# A minibinder at the strand edge of a DUF192 protein

A tryptophan on an edge strand marks this site on a DUF192 domain-containing protein from Myxococcota. All structures and binding outcomes here are computed, not measured.

Target sequence: MASEAPPSAPPVAPGTCPKDPGGEGKLAHVRVGFPDARGTPSVDAELVTTSTQIERGLMYRMTMAEDAGMLFRLSERKEHTFWMHNTCLSLDMLFVEDDGLIVGVVERAAPLTDTIRSVGCPSKWVLEVNAGWARRHGVEPGQRLTIPSEARR

Starting binder, 89 residues: GEGKFGFRHFLGDIDDAIKRVIDIAREALEENNEEIMVKAFSFYRSVYEFLKDRGDYEKAEQLKREFKEILEKFPKSKVIEILLILILQ

In silico complex, binder last:
């Protein structure tokens, strides 16, 4: 049984988040499905594919809809490291092989923290969602998510 | 600002992160920018602790040595002397 479904994690207090320097353009949206998870949920994800888009990620964002997320198409299959620098949302992060296999889940990454983390396994994609989303839907390493074909172009 | 690394969510693999620490420190030195050096030191500490936590002590000590060499070339100030003391920990 999945844990109790807490509400979407709130962002940091106003004025704590660094000021957005701007420059983000409109991003494509793709739908990521979870055929192995309870209830077969899906995420409406902004797709980021260029180095500029990937480097920014969800930085400076103060809110994110409950079933929204961001799908990162990383340039290389490798063990990625990250931090929550300038990132004001608390996130669950799903590290995914190119074939959709979830190889690692970081739960409730704390906003505005510079602790460097990794899941210890190579990956090609990352899906970021609100903190608690993975547990609420019973999403775990070893399950597969569906990378839609438009994300691969 | 924060330079190249201040706007990055993903740091690449650990070797990429190591290189980025050193690149930022060298940029701070070239620009004589203490604010950037202080931020580079904070980033250095994060990478160093990650390396130690996974048992990669050789890379951790190599990173520490390289960072310290750059820091020692920085013009002396109270801030820089404090960082030189802290890096020994």

That tryptophan is the target's W83. The binder lays a strand, residues 9 to 12, alongside it, while its second helix faces the target's I116. Each mutant is compared with the baseline, the best design so far.

## 1. G12E

The G12E mutant is predicted to lose much of its affinity. The binder's G12 sits in the strand and hydrogen bonds through its backbone to the target's T81. With glutamate there, the model cannot place the binder reliably, perhaps because a side chain crowds the pairing.

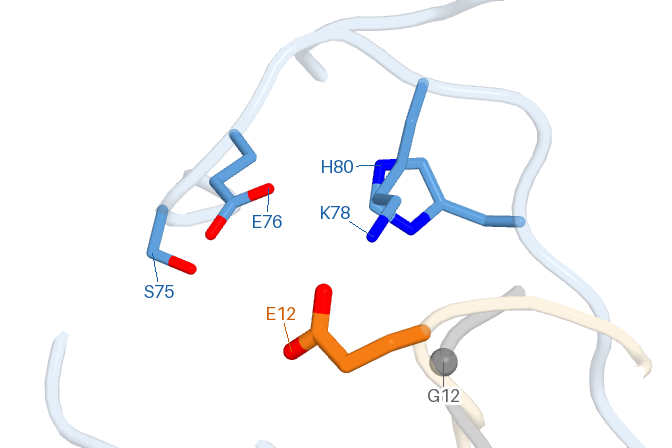
G12E near the target's E76, K78 and H80, with the old residue gray, the new one orange and target residues blue. These views use one predicted model apiece and draw its polar contacts as dashes; only those that persist from model to model count as bonds in the text.

## 2. S46M

In the modelled complex, S46M binds less favorably than the baseline. S46, on the binder's second helix, hydrogen bonds to the backbone of target D114 and rests against I116. The mutant's placement is uncertain, but methionine is bulkier and lacks the hydroxyl, and either could matter.

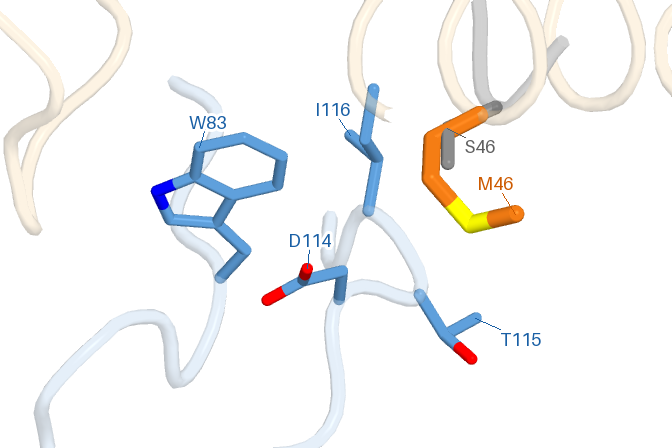
S46M beside the target's W83, D114 and I116.

## 3. I14F and V47I

Together, I14F and V47I appear detrimental to predicted binding. I14, in the binder's first helix, only grazes target T81, while V47, in the second, contacts I116. Both changes add bulk, but with no trustworthy complex I cannot say which is responsible.

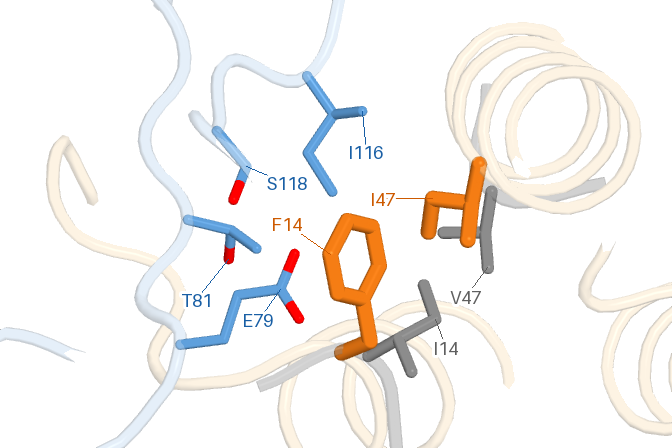
I14F and V47I with the target's E79, T81 and I116.

## 4. H9Q

Relative to the baseline, H9Q leaves the predicted association about the same. Glutamine keeps this strand position's backbone pairing with target E55 and W83, and its hydrogen bond to E128. Its side chain trades a hydrogen bond to the W83 backbone for one to the L58 backbone, and leaves F72 for M59 and F82. The binder's F10 also shifts, from target F72, M93 and V126 toward I54, L74 and H80.

A polar side chain of similar reach seems an adequate substitute, but the baseline keeps histidine.

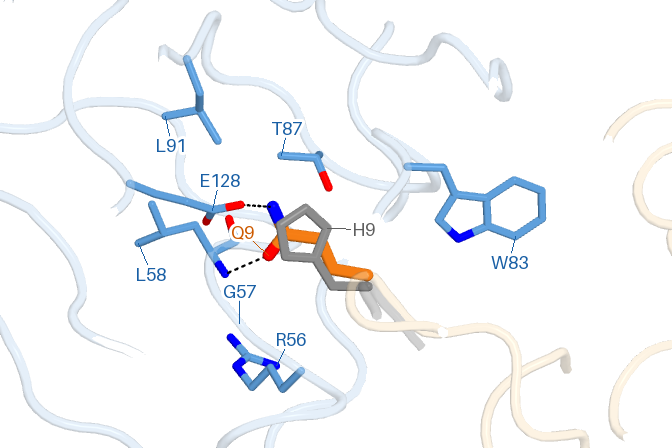
H9Q among the target's L58, W83, T87 and E128.

## 5. F10S

F10S outperforms the baseline in the prediction and is carried forward. The binder's F10 reaches from the strand into a hydrophobic group of target residues: F72, F82, M93, F95 and V126. Serine touches only F82. Nearby, binder H9 gains contact with G57 and F82, and L11 exchanges F82 and I116 for T81.

Giving up so much hydrophobic contact would usually be costly. The strand may settle better without a ring lodged so deeply, though the contacts do not establish that.

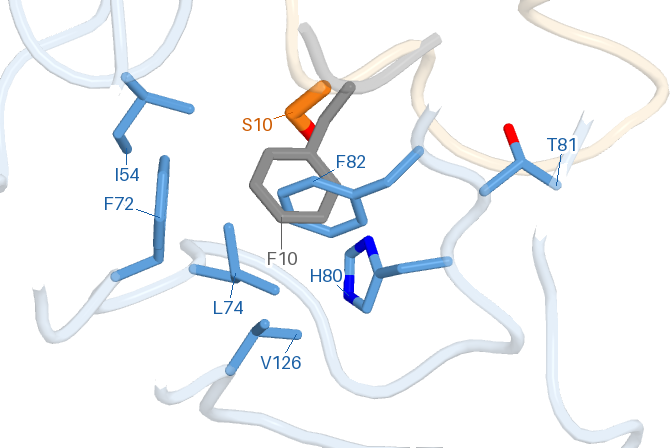
F10S with the target's F72, L74, F82 and V126.

## 6. H9F

The H9F mutant suffers a large loss of predicted affinity, and no dependable complex emerges. The binder's histidine lies among target M59, F72 and F82, but also hydrogen bonds to E128 and the W83 backbone. Since glutamine is tolerated and phenylalanine is not, I infer that this pocket needs a side chain able to make hydrogen bonds.

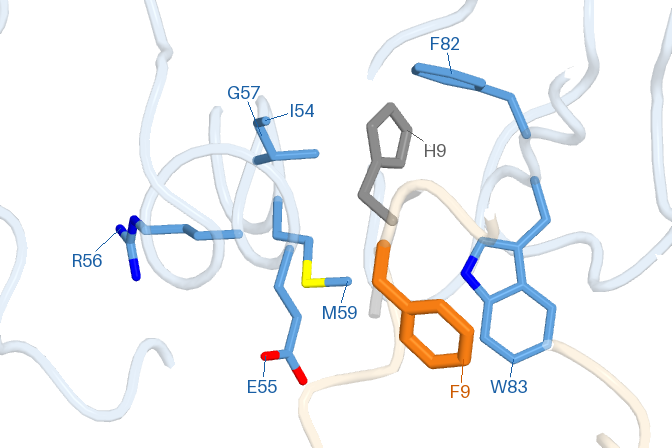
H9F near the target's G57, M59, F82 and W83.

## 7. F50Y

In the model, F50Y binds less favorably than the baseline. On the binder's second helix, tyrosine retains phenylalanine's contacts with target I116 and S118 and adds a hydrogen bond to S118. The contacts do not explain the loss, although a hydroxyl can cost more to strip of water than its new bond repays.

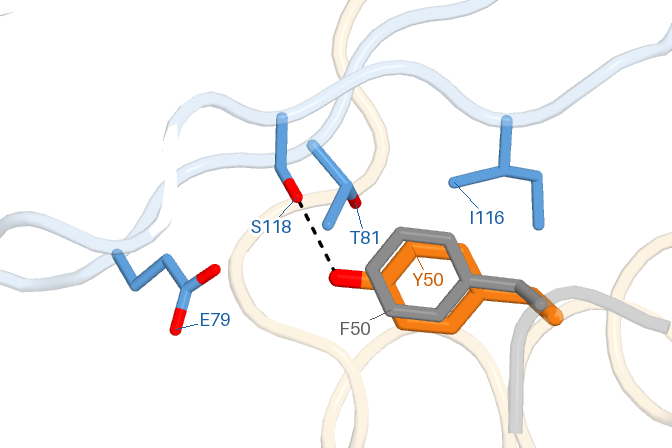
F50Y beside the target's I116 and S118.

## 8. L11V and D16L

L11V with D16L appears highly detrimental to predicted binding. The binder's L11 pairs with the backbone of target T81 and leans on T81 and W83, while D16, in the first helix, forms a salt bridge with K78. Valine shortens the reach and leucine removes the charge. The model finds no convincing placement, and the two effects cannot be separated.

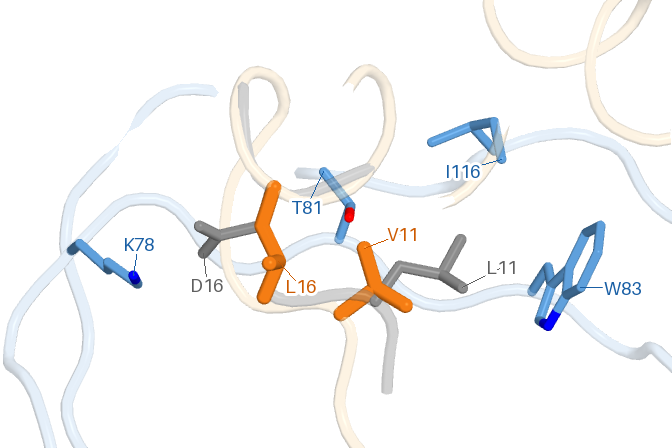
L11V and D16L overlaid on the baseline pose, with the target's K78, T81 and W83.

## 9. F7I and V47Y

Relative to the baseline, F7I and V47Y greatly weaken the computed association, leaving the binder's position unresolved. F7, in the loop before the binder's strand, lies against target W83 and H85, and isoleucine removes its aromatic face. Tyrosine may also be too large where V47 meets target I116. Both mutants that enlarge V47 fare worse, but each carries a second change.

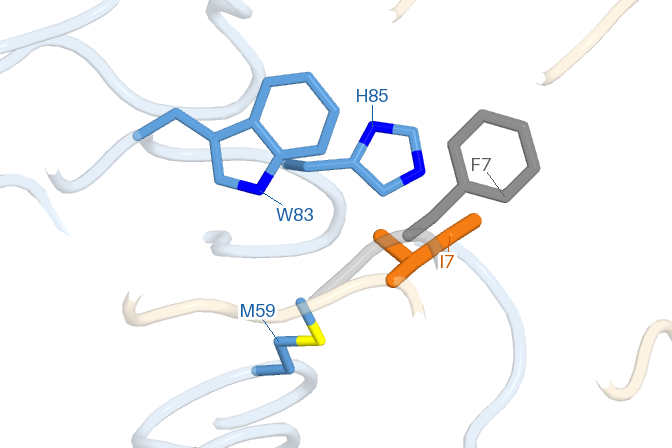
F7I with the target's M59, W83 and H85.

## 10. L11F and D13E

L11F with D13E falls far short of the baseline in the prediction. Phenylalanine puts a rigid ring where the binder's L11 meets target T81 and W83. Glutamate keeps the charge of loop residue D13 but lengthens the side chain that forms a salt bridge with target K78. Either could upset the fit, and there is no credible complex to decide between them.

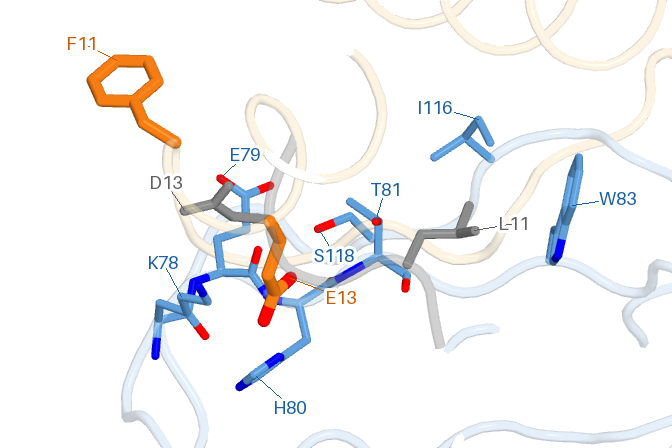
L11F and D13E overlaid on the baseline pose, with the target's K78, T81 and W83.

## 11. G12E

The G12E mutant, now made with S10 in place, is again predicted to lose affinity heavily. The binder's G12 still pairs with target T81 in the baseline, and glutamate again leaves the docking uncertain. Shrinking residue 10 apparently does nothing to accommodate it.

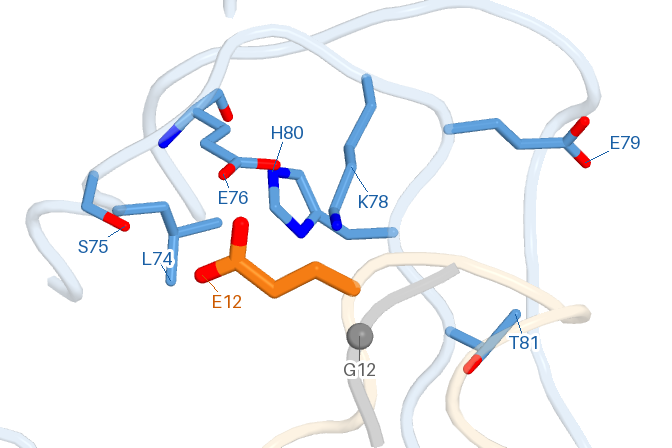
G12E overlaid on the baseline pose, with the target's K78, H80 and T81.

## 12. R8F and F43L

In the modelled complex, R8F with F43L binds less favorably than the baseline. At binder loop position 8, phenylalanine still touches target E55 and keeps the backbone hydrogen bond to W83, but loses arginine's salt bridge with E55. On the second helix, leucine maintains F43's contact with W83.

Elsewhere, binder E2 lets go of target H85, while S42 gains a hydrogen bond to D114 and S46 reaches W83. The lost salt bridge is a plausible cause, though neither change is tested alone.

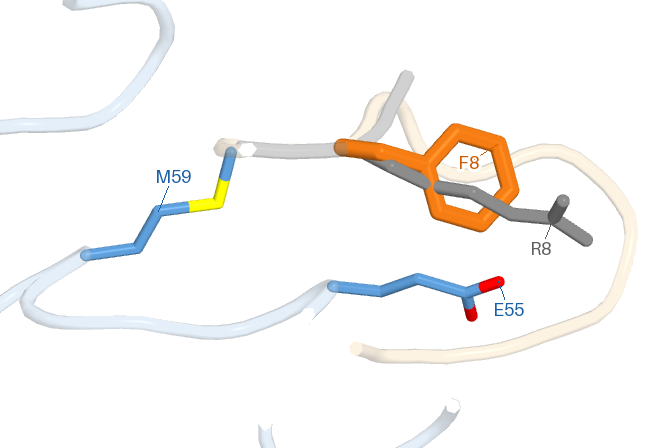
R8F beside the target's E55 and M59.

## 13. S10P

S10P appears severely detrimental to predicted binding, with no well-defined complex. The binder's S10 contacts only target F82, but it sits between H9 and L11, whose backbones both pair with the target. Proline lacks an amide hydrogen and restricts the backbone, so it probably distorts the strand.

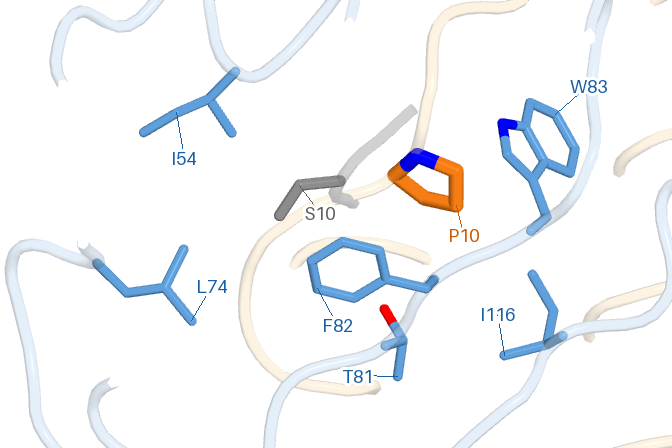
S10P near the target's T81, F82 and W83.

## 14. G12H and I14Y

Relative to the baseline, G12H and I14Y sharply weaken the predicted association, and the binder cannot be placed with confidence. Histidine adds a ring where binder G12 pairs with target T81, and tyrosine enlarges I14, which only brushes E79 and T81. The result fits a need for glycine at 12, though tyrosine may share the blame.

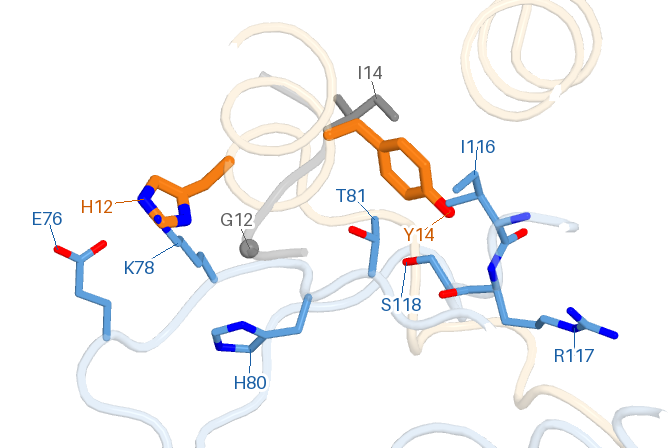
G12H and I14Y overlaid on the baseline pose, with the target's K78, H80 and T81.

## 15. F43Y

F43Y underperforms the baseline by a wide predicted margin. The binder's F43 sits against target W83, and adding only a hydroxyl leaves the model without a reliable complex. I suspect this nonpolar contact offers the hydroxyl neither room nor a partner.

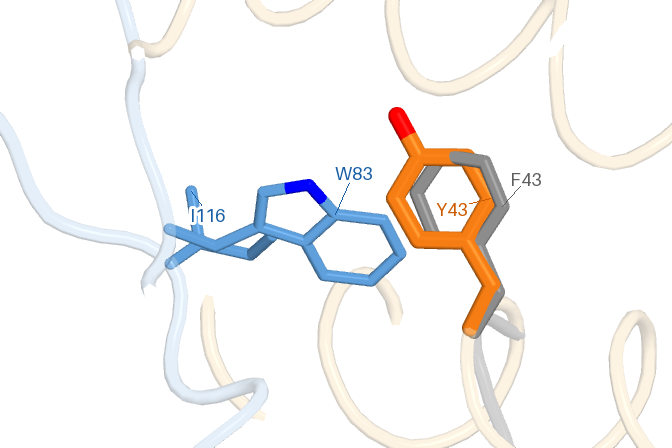
F43Y overlaid on the baseline pose, with the target's W83 and I116.

## 16. S10Y and F43M

The mutant with S10Y and F43M is predicted to gain affinity and becomes the baseline. Where the binder's serine touches only target F82, tyrosine also reaches I54, L74 and H80, and hydrogen bonds to H80. Methionine preserves residue 43's contact with target W83, while binder H9 loses touch with G57.

Unlike the starting phenylalanine, Y10 stays clear of target M93 and V126. F10 makes a similar shift in H9Q without benefit, so the hydroxyl may matter. So may methionine's flexibility, and neither change can take sole credit.

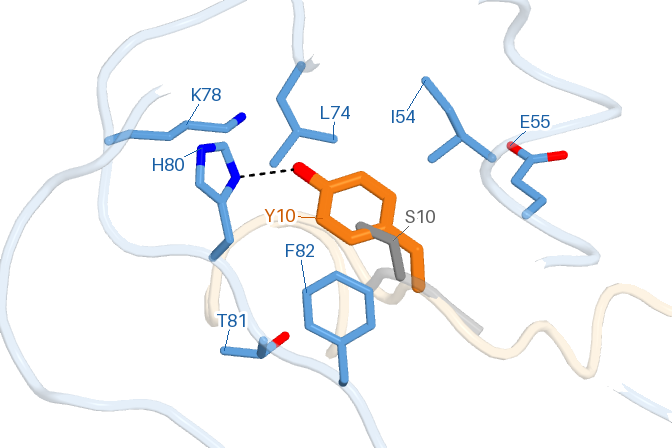
S10Y among the target's I54, L74, H80 and F82.

## What the target wants

The best design differs from the start by F10Y and F43M. Its predicted binding is far better, and its interface is modelled with confidence.

Final binder: GEGKFGFRHYLGDIDDAIKRVIDIAREALEENNEEIMVKAFSMYRSVYEFLKDRGDYEKAEQLKREFKEILEKFPKSKVIEILLILILQ

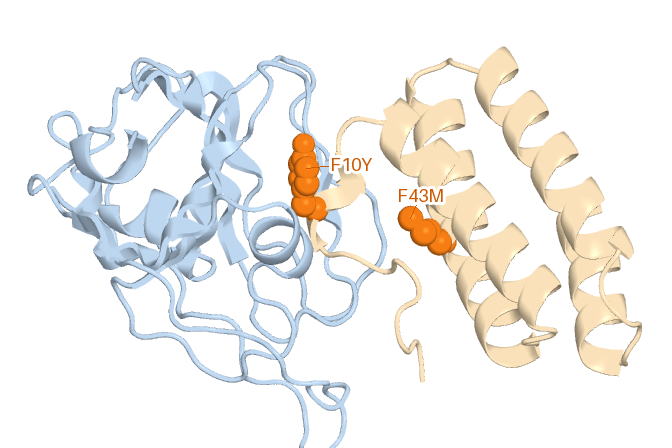
The final complex, with the target pale blue, the binder pale orange and side chains that differ from the start as orange spheres.

The predictions favor an undistorted binder strand paired with target E55, T81 and W83. Position 9 needs a hydrogen-bonding side chain, histidine or glutamine, directed at target E128. Position 10 does better with serine than phenylalanine, and best with tyrosine when M43 accompanies it. Position 12 should stay glycine.

Around the strand, they favor nonpolar binder residues against target W83 (F7, L11 and M43), with a small S46 and an unmodified F50 against I116. The best design also keeps salt bridges from binder R8 to target E55, D13 and D16 to K78, and R54 to E79, though none is tested alone.

The changes to avoid, on these predictions, are phenylalanine at 9, proline at 10, glutamate or probably any bulk at 12, methionine at 46, and tyrosine at 43 or 50. Larger residues at 14 and 47 are also suspect, on the weaker evidence of double mutants.